# Side-chain changes in a minibinder against V-type ATP synthase subunit F

The site on subunit F of the Synergistales V-type ATP synthase posed a mixed chemical problem: covering nonpolar side chains while accommodating nearby charges and the exposed backbone of a glycine-rich loop. The starting binder had 74 residues and three helices.

Target sequence: MSSNPGKLKMAAVGDYESILPFQAVGIDPFFMEQGEEEQLRNLLKQLLQERYAVVFMVDRLYETQQEFIRELNESYPVSILPVPGVQGSTGIGVESIRASVERAVGMDIFSVE

Starting binder sequence: MMSEEELHDEFIAIAAFLIDATEEELERFIRNARRLYRIAEENDDIDDEDRERALQYIRTEITLAEILLRHLRQ

Predicted complex (target, then binder):
């Protein structure tokens, strides 16, 4: 009897402080420092070989590899996706459109009828 | 205006919700997130760079939800 419903393998790649919390939600952490672009590309290739379906990447690292990531997303059954990091990289303010819409819609996004 | 830390915390909470969500909750999330995407896309008061960043995060959430939904339906 198969009791394994098939867990998706998910990874998160980035600086320690940004990635550590992902582990609590079942996402495998892979720590990578800024400026290690060759090592980052090698890690992404390794994650593909290990059949990770989703790879979250802090946007600061993601931005350095956009073309390479596009090629991987197009060539392999993987989704490499940008996520916000814990520490601001540029100080760019992100307007809280999400919060405004969620307030107007209430809790519909999470669990409301 | 949310700080990067607040945006990060919000993403973690949303990811946690989606990973444990039912098929119906994922479907509702995707509908609502697509609506949010269009609202953000059509907002003329947001600087172009800020708008693109917001759209990027919304796209990440939609893509994750769609992947999870497809997985549940297998």
């Amino acid at each position: 009897m198969s009791s394994n419903p098939g867990k998706l393998k998910m990874a998160a790649v980035g600086d320690y402080e940004s990635i550590l919390p992902f582990q609590a939600v079942g996402i495998d952490p892979f720590f990578m420092e800024q400026g290690e672009e060759e090592q980052l590309r090698n890690l992404l290739k390794q994650l593909l070989q290990e059949r990770y379906a989703v790879v979250f990447m802090v946007d600061r690292l993601y931005e350095t590899q956009q073309e390479f990531i596009r090629e991987l997303n197009e060539s392999y059954p993987v989704s490499i996706l940008p996520v916000p990091g814990v520490q601001g990289s540029t100080g760019i303010g992100v307007e809280s459109i999400r919060a405004s819409v969620e307030r107007a819609v209430g809790m519909d996004i999470f669990s409301v009828e | 205006m949310m700080s990067e830390e607040e945006l990060h915390d919000e993403f973690i909470a949303i990811a946690a919700f989606l990973i444990d969500a039912t098929e119906e909750e994922l479907e509702r999330f995707i509908r609502n997130a697509r609506r949010l995407y269009r609202i953000a896309e059509e907002n003329d008061d947001i600087d172009d760079e800020d708008r693109e960043r917001a759209l990027q995060y919304i796209r990440t959430e939609i893509t994750l939800a769609e992947i999870l939904l497809r997985h549940l339906r297998q």

All structures and binding effects described here were computed, and none is an experimental finding. Each mutant was made from the best design so far, and its changes were carried forward only where stated. Changes always refer to the binder, and target residues are identified as such.

## 1. Glu10→His/Ile19→Met/Asp50→Glu

Once Glu10→His/Ile19→Met/Asp50→Glu was introduced, the predicted interaction was undermined. His10 still lay against target Arg98 but lacked glutamate's salt bridge, while Met19 kept target Met10 and lost Ile27. Either loss may have mattered; position 50 had scarcely reached the target.

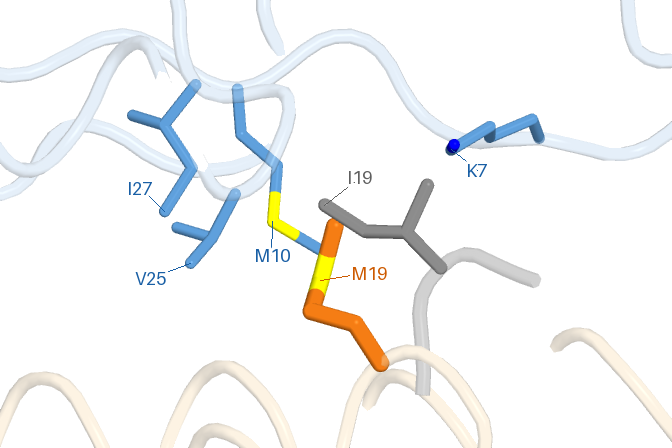
Ile19→Met beside target Met10 and Ile27, with the old side chain gray, the new one orange and target residues blue. Throughout, dashed lines are the polar contacts of just the one model drawn; some don't hold up in repeat predictions, and the text doesn't count them.

## 2. His8→Tyr/Tyr57→Asp

Carrying His8→Tyr/Tyr57→Asp, the binder was predicted to bind far worse than the best design so far. Tyr8 retained histidine's contacts, but Asp57 lost tyrosine's hydrogen bond to target Asp59 and its packing against Val83 and Pro84. Replacing that ring with a carboxylate near another acid was the likelier cause.

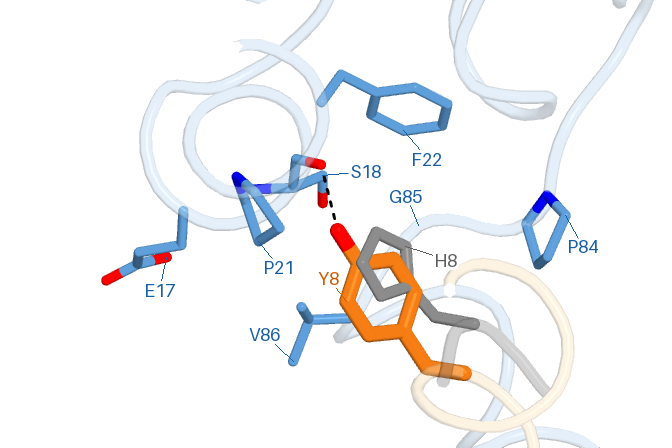
His8→Tyr among target Ser18, Pro21 and Val86.

## 3. Leu36→Trp/Gln56→Tyr/Ile67→His

With Leu36→Trp/Gln56→Tyr/Ile67→His, the modelled binder held the target much less firmly. Leu36 had rested against target Ile97, Arg98 and Val101; tryptophan, perhaps too bulky there, met Met107 and Ile109 instead. Tyr56 kept target Pro82, and His67 added a hydrogen bond to target Ser79 but placed a polar ring against Val54.

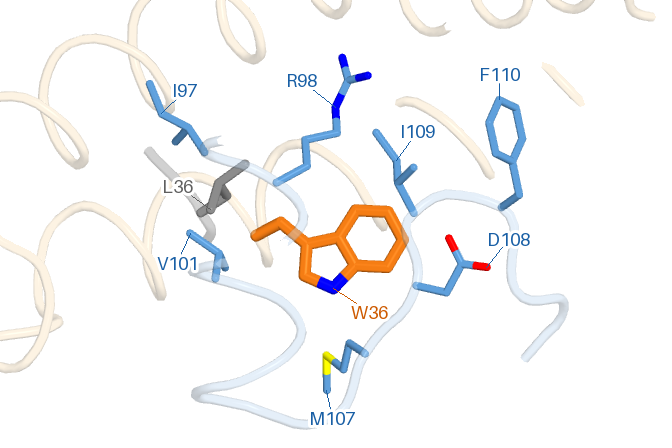
Leu36→Trp with target Ile97, Val101, Met107 and Ile109.

## 4. Phe29→Ile/Gln56→Asp

Following Phe29→Ile/Gln56→Asp, the predicted complex was far less stable. Position 29 lost target Ile109, and position 56 lost target Pro82. Both replacements were shorter and plausibly left nonpolar surface uncovered.

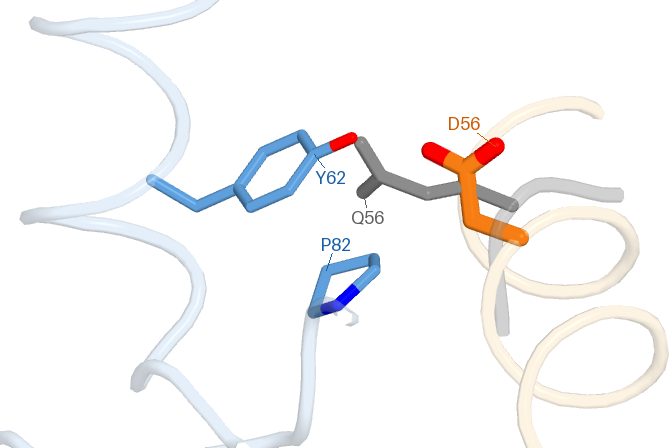
Gln56→Asp near target Tyr62 and Pro82.

## 5. Met2→Glu/Thr60→Asp

The model suggested that Met2→Glu/Thr60→Asp left affinity much lower. Position 2 made no lasting contact in either form. Thr60, in helix 3, had nestled against target Phe56 and Leu81 and hydrogen-bonded to the Pro82 backbone. Aspartate merely touched that proline, and burying its charge was probably costly.

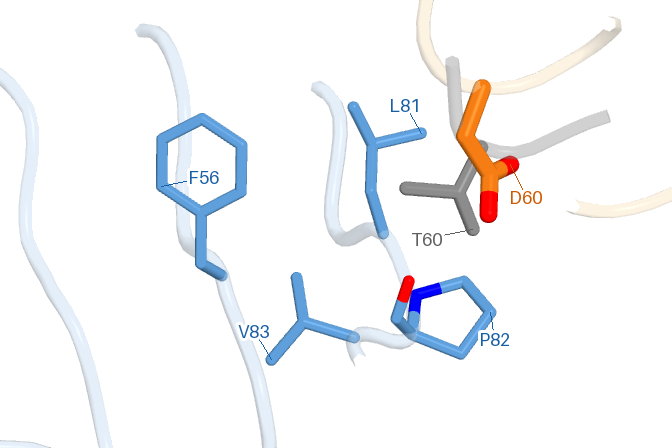
Thr60→Asp beside target Phe56, Leu81 and Pro82.

## 6. Arg53→Ser/Gln56→Arg/Leu68→Tyr

Once Arg53→Ser/Gln56→Arg/Leu68→Tyr was introduced, the computed interaction weakened. Arg56 gained salt bridges to target Asp59 and Glu63, and Tyr68 hydrogen-bonded to the backbone of target Leu8, whereas Ser53 gave up only glancing contacts. These local gains left the decline unexplained.

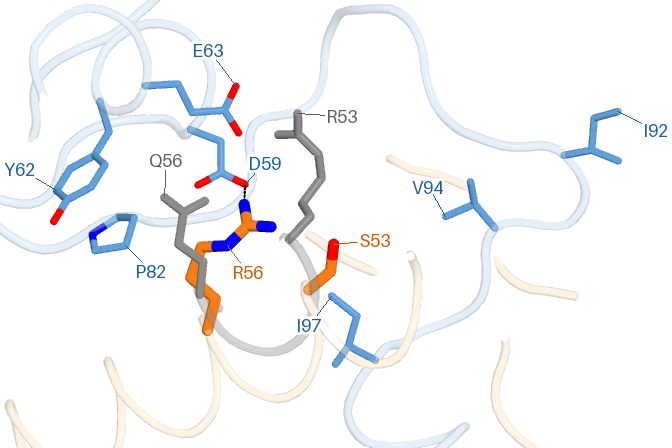
Arg53→Ser/Gln56→Arg near target Asp59, Glu63 and Pro82.

## 7. Thr60→Pro/Glu61→Asp

Carrying Thr60→Pro/Glu61→Asp, the binder was expected to bind far worse. Pro60 lost target Phe56 and the hydrogen bond to Pro82, and the shorter Asp61 lost the salt bridge to target Arg98. Proline may also have distorted helix 3.

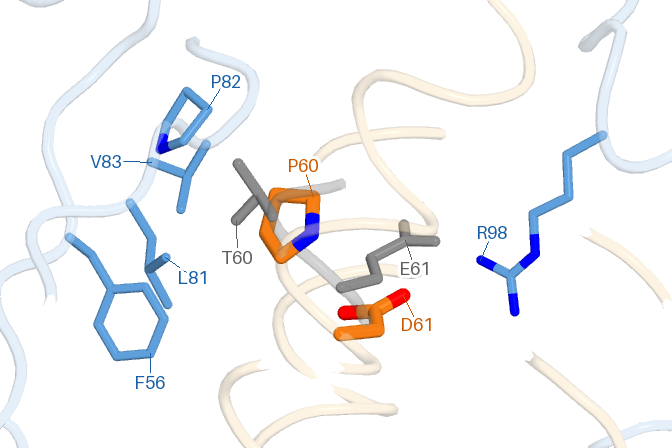
Thr60→Pro/Glu61→Asp with target Phe56, Pro82 and Arg98.

## 8. Glu5→Arg/Asp20→Glu/Leu64→Phe

With Glu5→Arg/Asp20→Glu/Leu64→Phe, the binder was predicted to hold the target more firmly, and all three changes were carried forward. Arg5 formed a new salt bridge to target Glu17. Phe64 kept leucine's contacts with target Met10 and Phe56 and also reached Val54, while Glu20 only grazed the target. Charge pairing, fuller coverage of the nonpolar strands, or both could explain the gain.

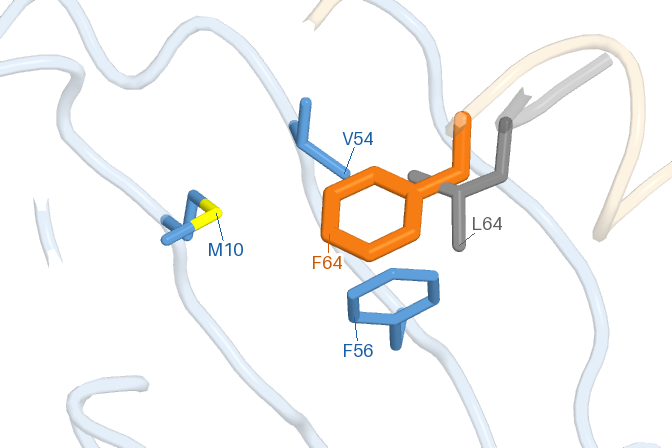
Leu64→Phe against target Met10, Val54 and Phe56.

## 9. Met1→His/Arg51→Trp

Following Met1→His/Arg51→Trp, the modelled complex was less stable than that of mutant 8. Met1 had lain along target Gly93, Val94 and Glu95, which histidine only brushed. Trp51 found little to cover and apparently offered no compensation.

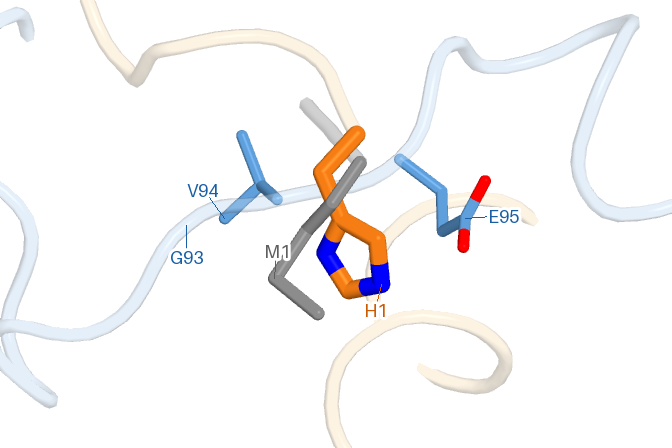
Met1→His near target Gly93, Val94 and Glu95.

## 10. Ser3→Thr/Leu36→Asp

The model suggested that Ser3→Thr/Leu36→Asp left affinity higher, making this the best design so far, with both changes retained. Thr3 made no persistent contact, and Asp36 gave up leucine's packing against target Arg98 and Val101. Binder helix 2 also released target Ile109, while binder His8 gained target Pro84. These shifts, mostly losses, did not readily explain the improvement.

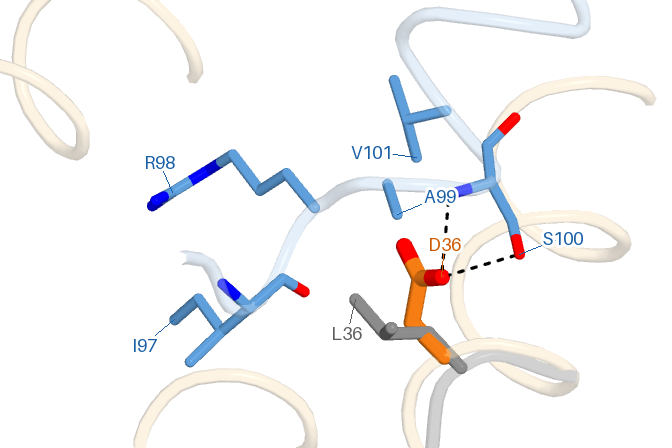
Leu36→Asp near target Arg98 and Val101, with the old binder superimposed on the new pose.

## 11. Phe29→Leu/Thr60→Asn

Once Phe29→Leu/Thr60→Asn was introduced into mutant 10, the predicted interaction was severely undermined. Neither residue at position 29 engaged the target. Asn60 kept the hydrogen bond to target Pro82 but lost Phe56 and Leu81, suggesting that a larger polar amide fitted poorly there.

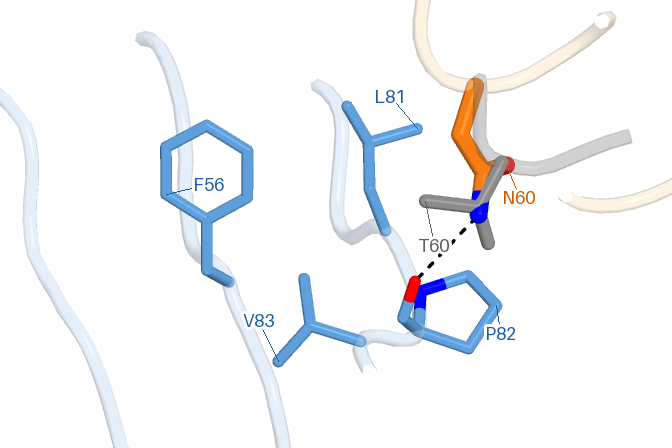
Thr60→Asn beside target Phe56, Leu81 and Pro82.

## 12. Phe17→Tyr/Asp50→Glu/Thr60→Ser

Carrying Phe17→Tyr/Asp50→Glu/Thr60→Ser, the binder was predicted to bind like the best design so far. Tyr17 settled against target Ile109, and Glu50 stayed peripheral. Like asparagine, Ser60 kept the backbone hydrogen bond without packing against target Phe56 and Leu81, so a small hydroxyl side chain may have mattered more than that packing.

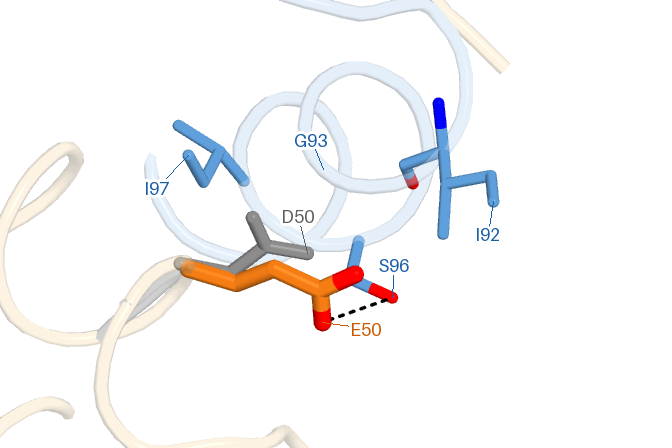
Asp50→Glu near target Ile92 and Gly93, with the old binder superimposed on the new pose.

## 13. Glu4→Arg/Ile19→Met

With Glu4→Arg/Ile19→Met, the modelled binder held the target about as firmly. Arg4 replaced a like-charge approach to target Asp59 with a salt bridge and hydrogen-bonded to the target backbone at Gly85 and Gln87. Met19 lost target Val25, and the new polar contacts brought no net benefit.

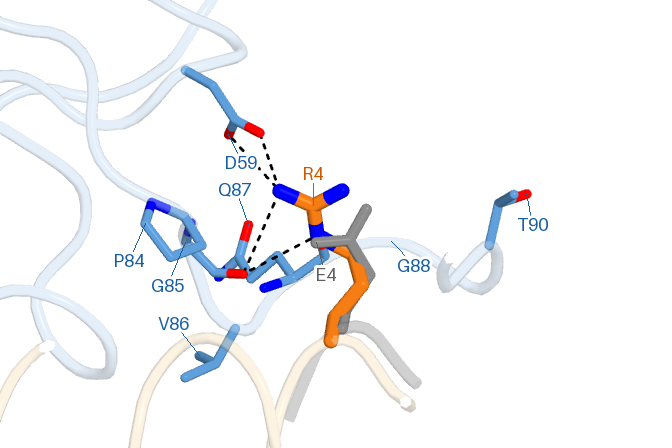
Glu4→Arg with target Asp59, Gly85 and Gln87.

## 14. Met1→Ser/Phe17→Tyr

Following Met1→Ser/Phe17→Tyr, the predicted complex was about equally stable. Ser1 lost methionine's packing against target Gly91 and Ile92, which therefore seemed dispensable. Either ring at position 17 only skimmed the target.

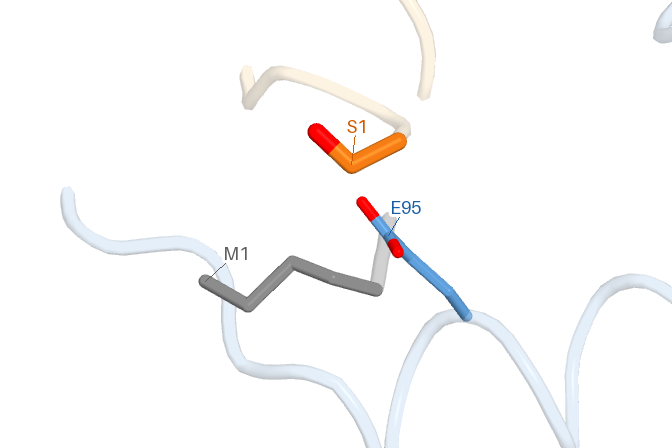
Met1→Ser near target Glu95, with the old binder superimposed on the new pose.

## 15. Glu61→Lys/Phe64→Lys

The model suggested that Glu61→Lys/Phe64→Lys left affinity far lower, and it could not place the binder reliably. Glu61 had paired with target Arg98, and Phe64 had covered target Met10, Val54 and Phe56. The lysines presumably brought repulsion to the first site and buried charge to the second.

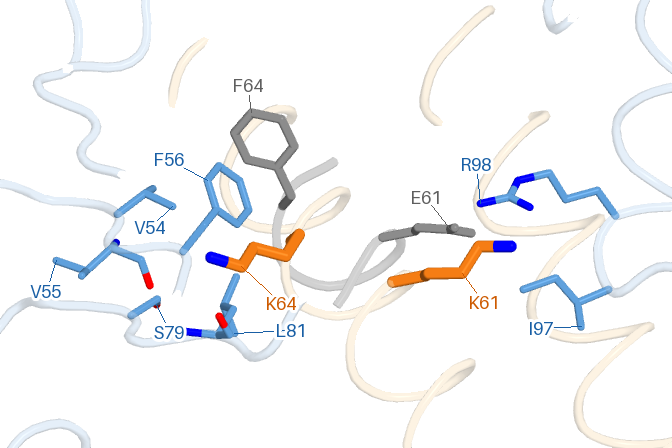
Glu61→Lys/Phe64→Lys superimposed on the earlier design's pose, near target Val54, Phe56 and Arg98.

## 16. Glu4→Arg/Glu10→His/Asp50→Glu

Once Glu4→Arg/Glu10→His/Asp50→Glu was introduced, the computed interaction was essentially preserved. Arg4 again paired with target Asp59, and Glu50 remained marginal. His10 lost the salt bridge to target Arg98 but reached Phe110 and hydrogen-bonded to the Ile97 backbone, possibly compensating.

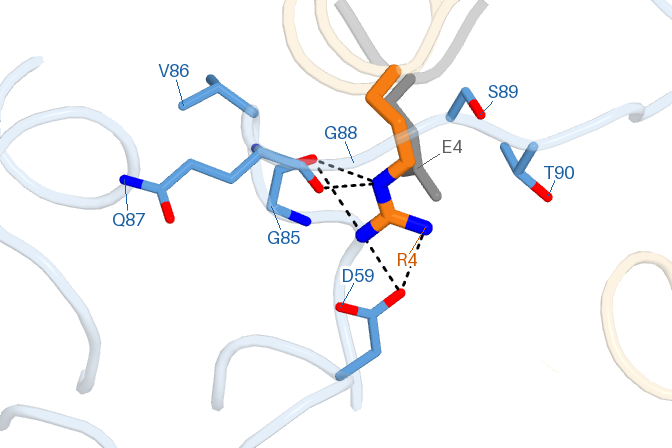
Glu4→Arg near target Asp59, Gln87 and Ser89.

## 17. Glu4→Leu/Asn43→Val/Phe64→Met

Carrying Glu4→Leu/Asn43→Val/Phe64→Met, the binder was predicted to bind worse. Leu4 removed the like charge near target Asp59, and Val43 gained target Ile97 and Ser100. Met64, however, missed target Val54, as leucine had, making loss of the ring a plausible but unisolated cause.

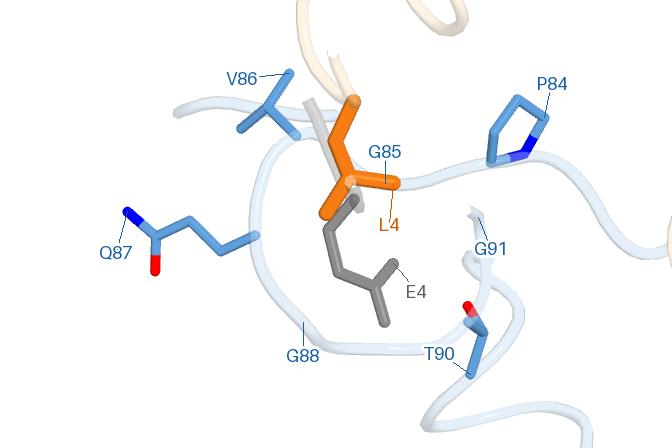
Glu4→Leu beside target Gly88 and Gly91.

## 18. Met1→Ser/Ile39→Ala

With Met1→Ser/Ile39→Ala, the binder was expected to hold the target about as firmly. Ser1 traded target Gly91 and Ile92 for Glu95, and position 39 had no stable partner before or after. Neither position appeared to need bulk.

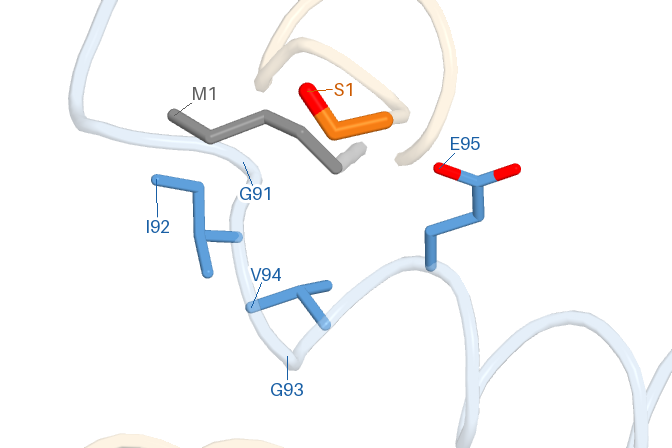
Met1→Ser near target Gly91, Ile92 and Glu95.

## 19. Glu4→Arg/Ile12→Val

Following Glu4→Arg/Ile12→Val, the modelled complex was about equally stable. The smaller Val12 preserved isoleucine's contacts with target Pro21 and Phe22. Arg4 again bridged to target Asp59 without net gain, perhaps because the cost of shedding water offset the pairing.

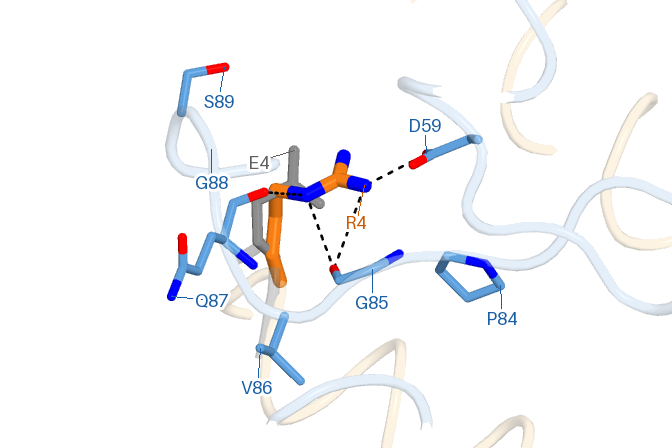
Glu4→Arg beside target Asp59, Gly85 and Gly88.

## The resulting design and the target's preferences

Mutant 10 was the best design overall. It carried Ser3→Thr/Glu5→Arg/Asp20→Glu/Leu36→Asp/Leu64→Phe and was predicted to bind better than the starting design, through a confidently modelled interface.

Final binder sequence: MMTERELHDEFIAIAAFLIEATEEELERFIRNARRDYRIAEENDDIDDEDRERALQYIRTEITFAEILLRHLRQ

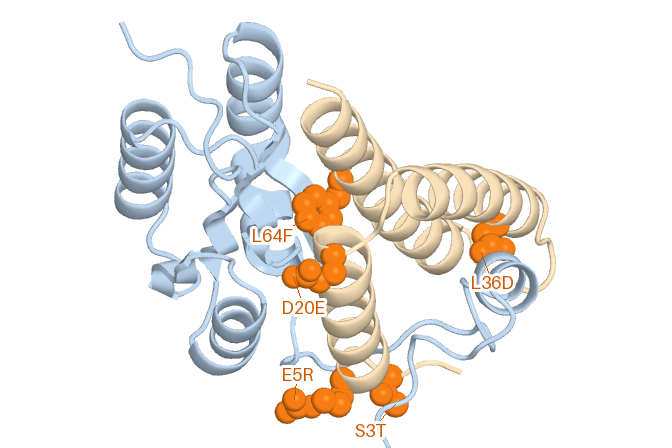
The final complex, with the target pale blue, the binder pale orange and side chains that differ from the start as orange spheres.

The predictions favored a largely nonpolar interface carried by binder helices 1 and 3. In helix 1, His8 hydrogen-bonded to the backbone of target Ser18, while binder Phe11, Ile12 and Ile19 covered hydrophobic surface. Helix 3 did best with tyrosine at 57, a small hydroxyl side chain at 60 for the backbone of target Pro82, and phenylalanine at 64 over the target's strands. Glutamate at 61 and arginine at 5 complemented target Arg98 and Glu17, respectively. Because changes came in groups, these individual preferences remained inferences.

The predictions disfavored mutants with charge at 57, 60 or 64, proline or asparagine at 60, a shortened or reversed charge at 61, or tryptophan at 36. Every mutant replacing binder Phe29 or Gln56 also fared worse. Binder positions 4, 17 and 39 tolerated some variation, and extra peripheral salt bridges did not reliably improve predicted binding.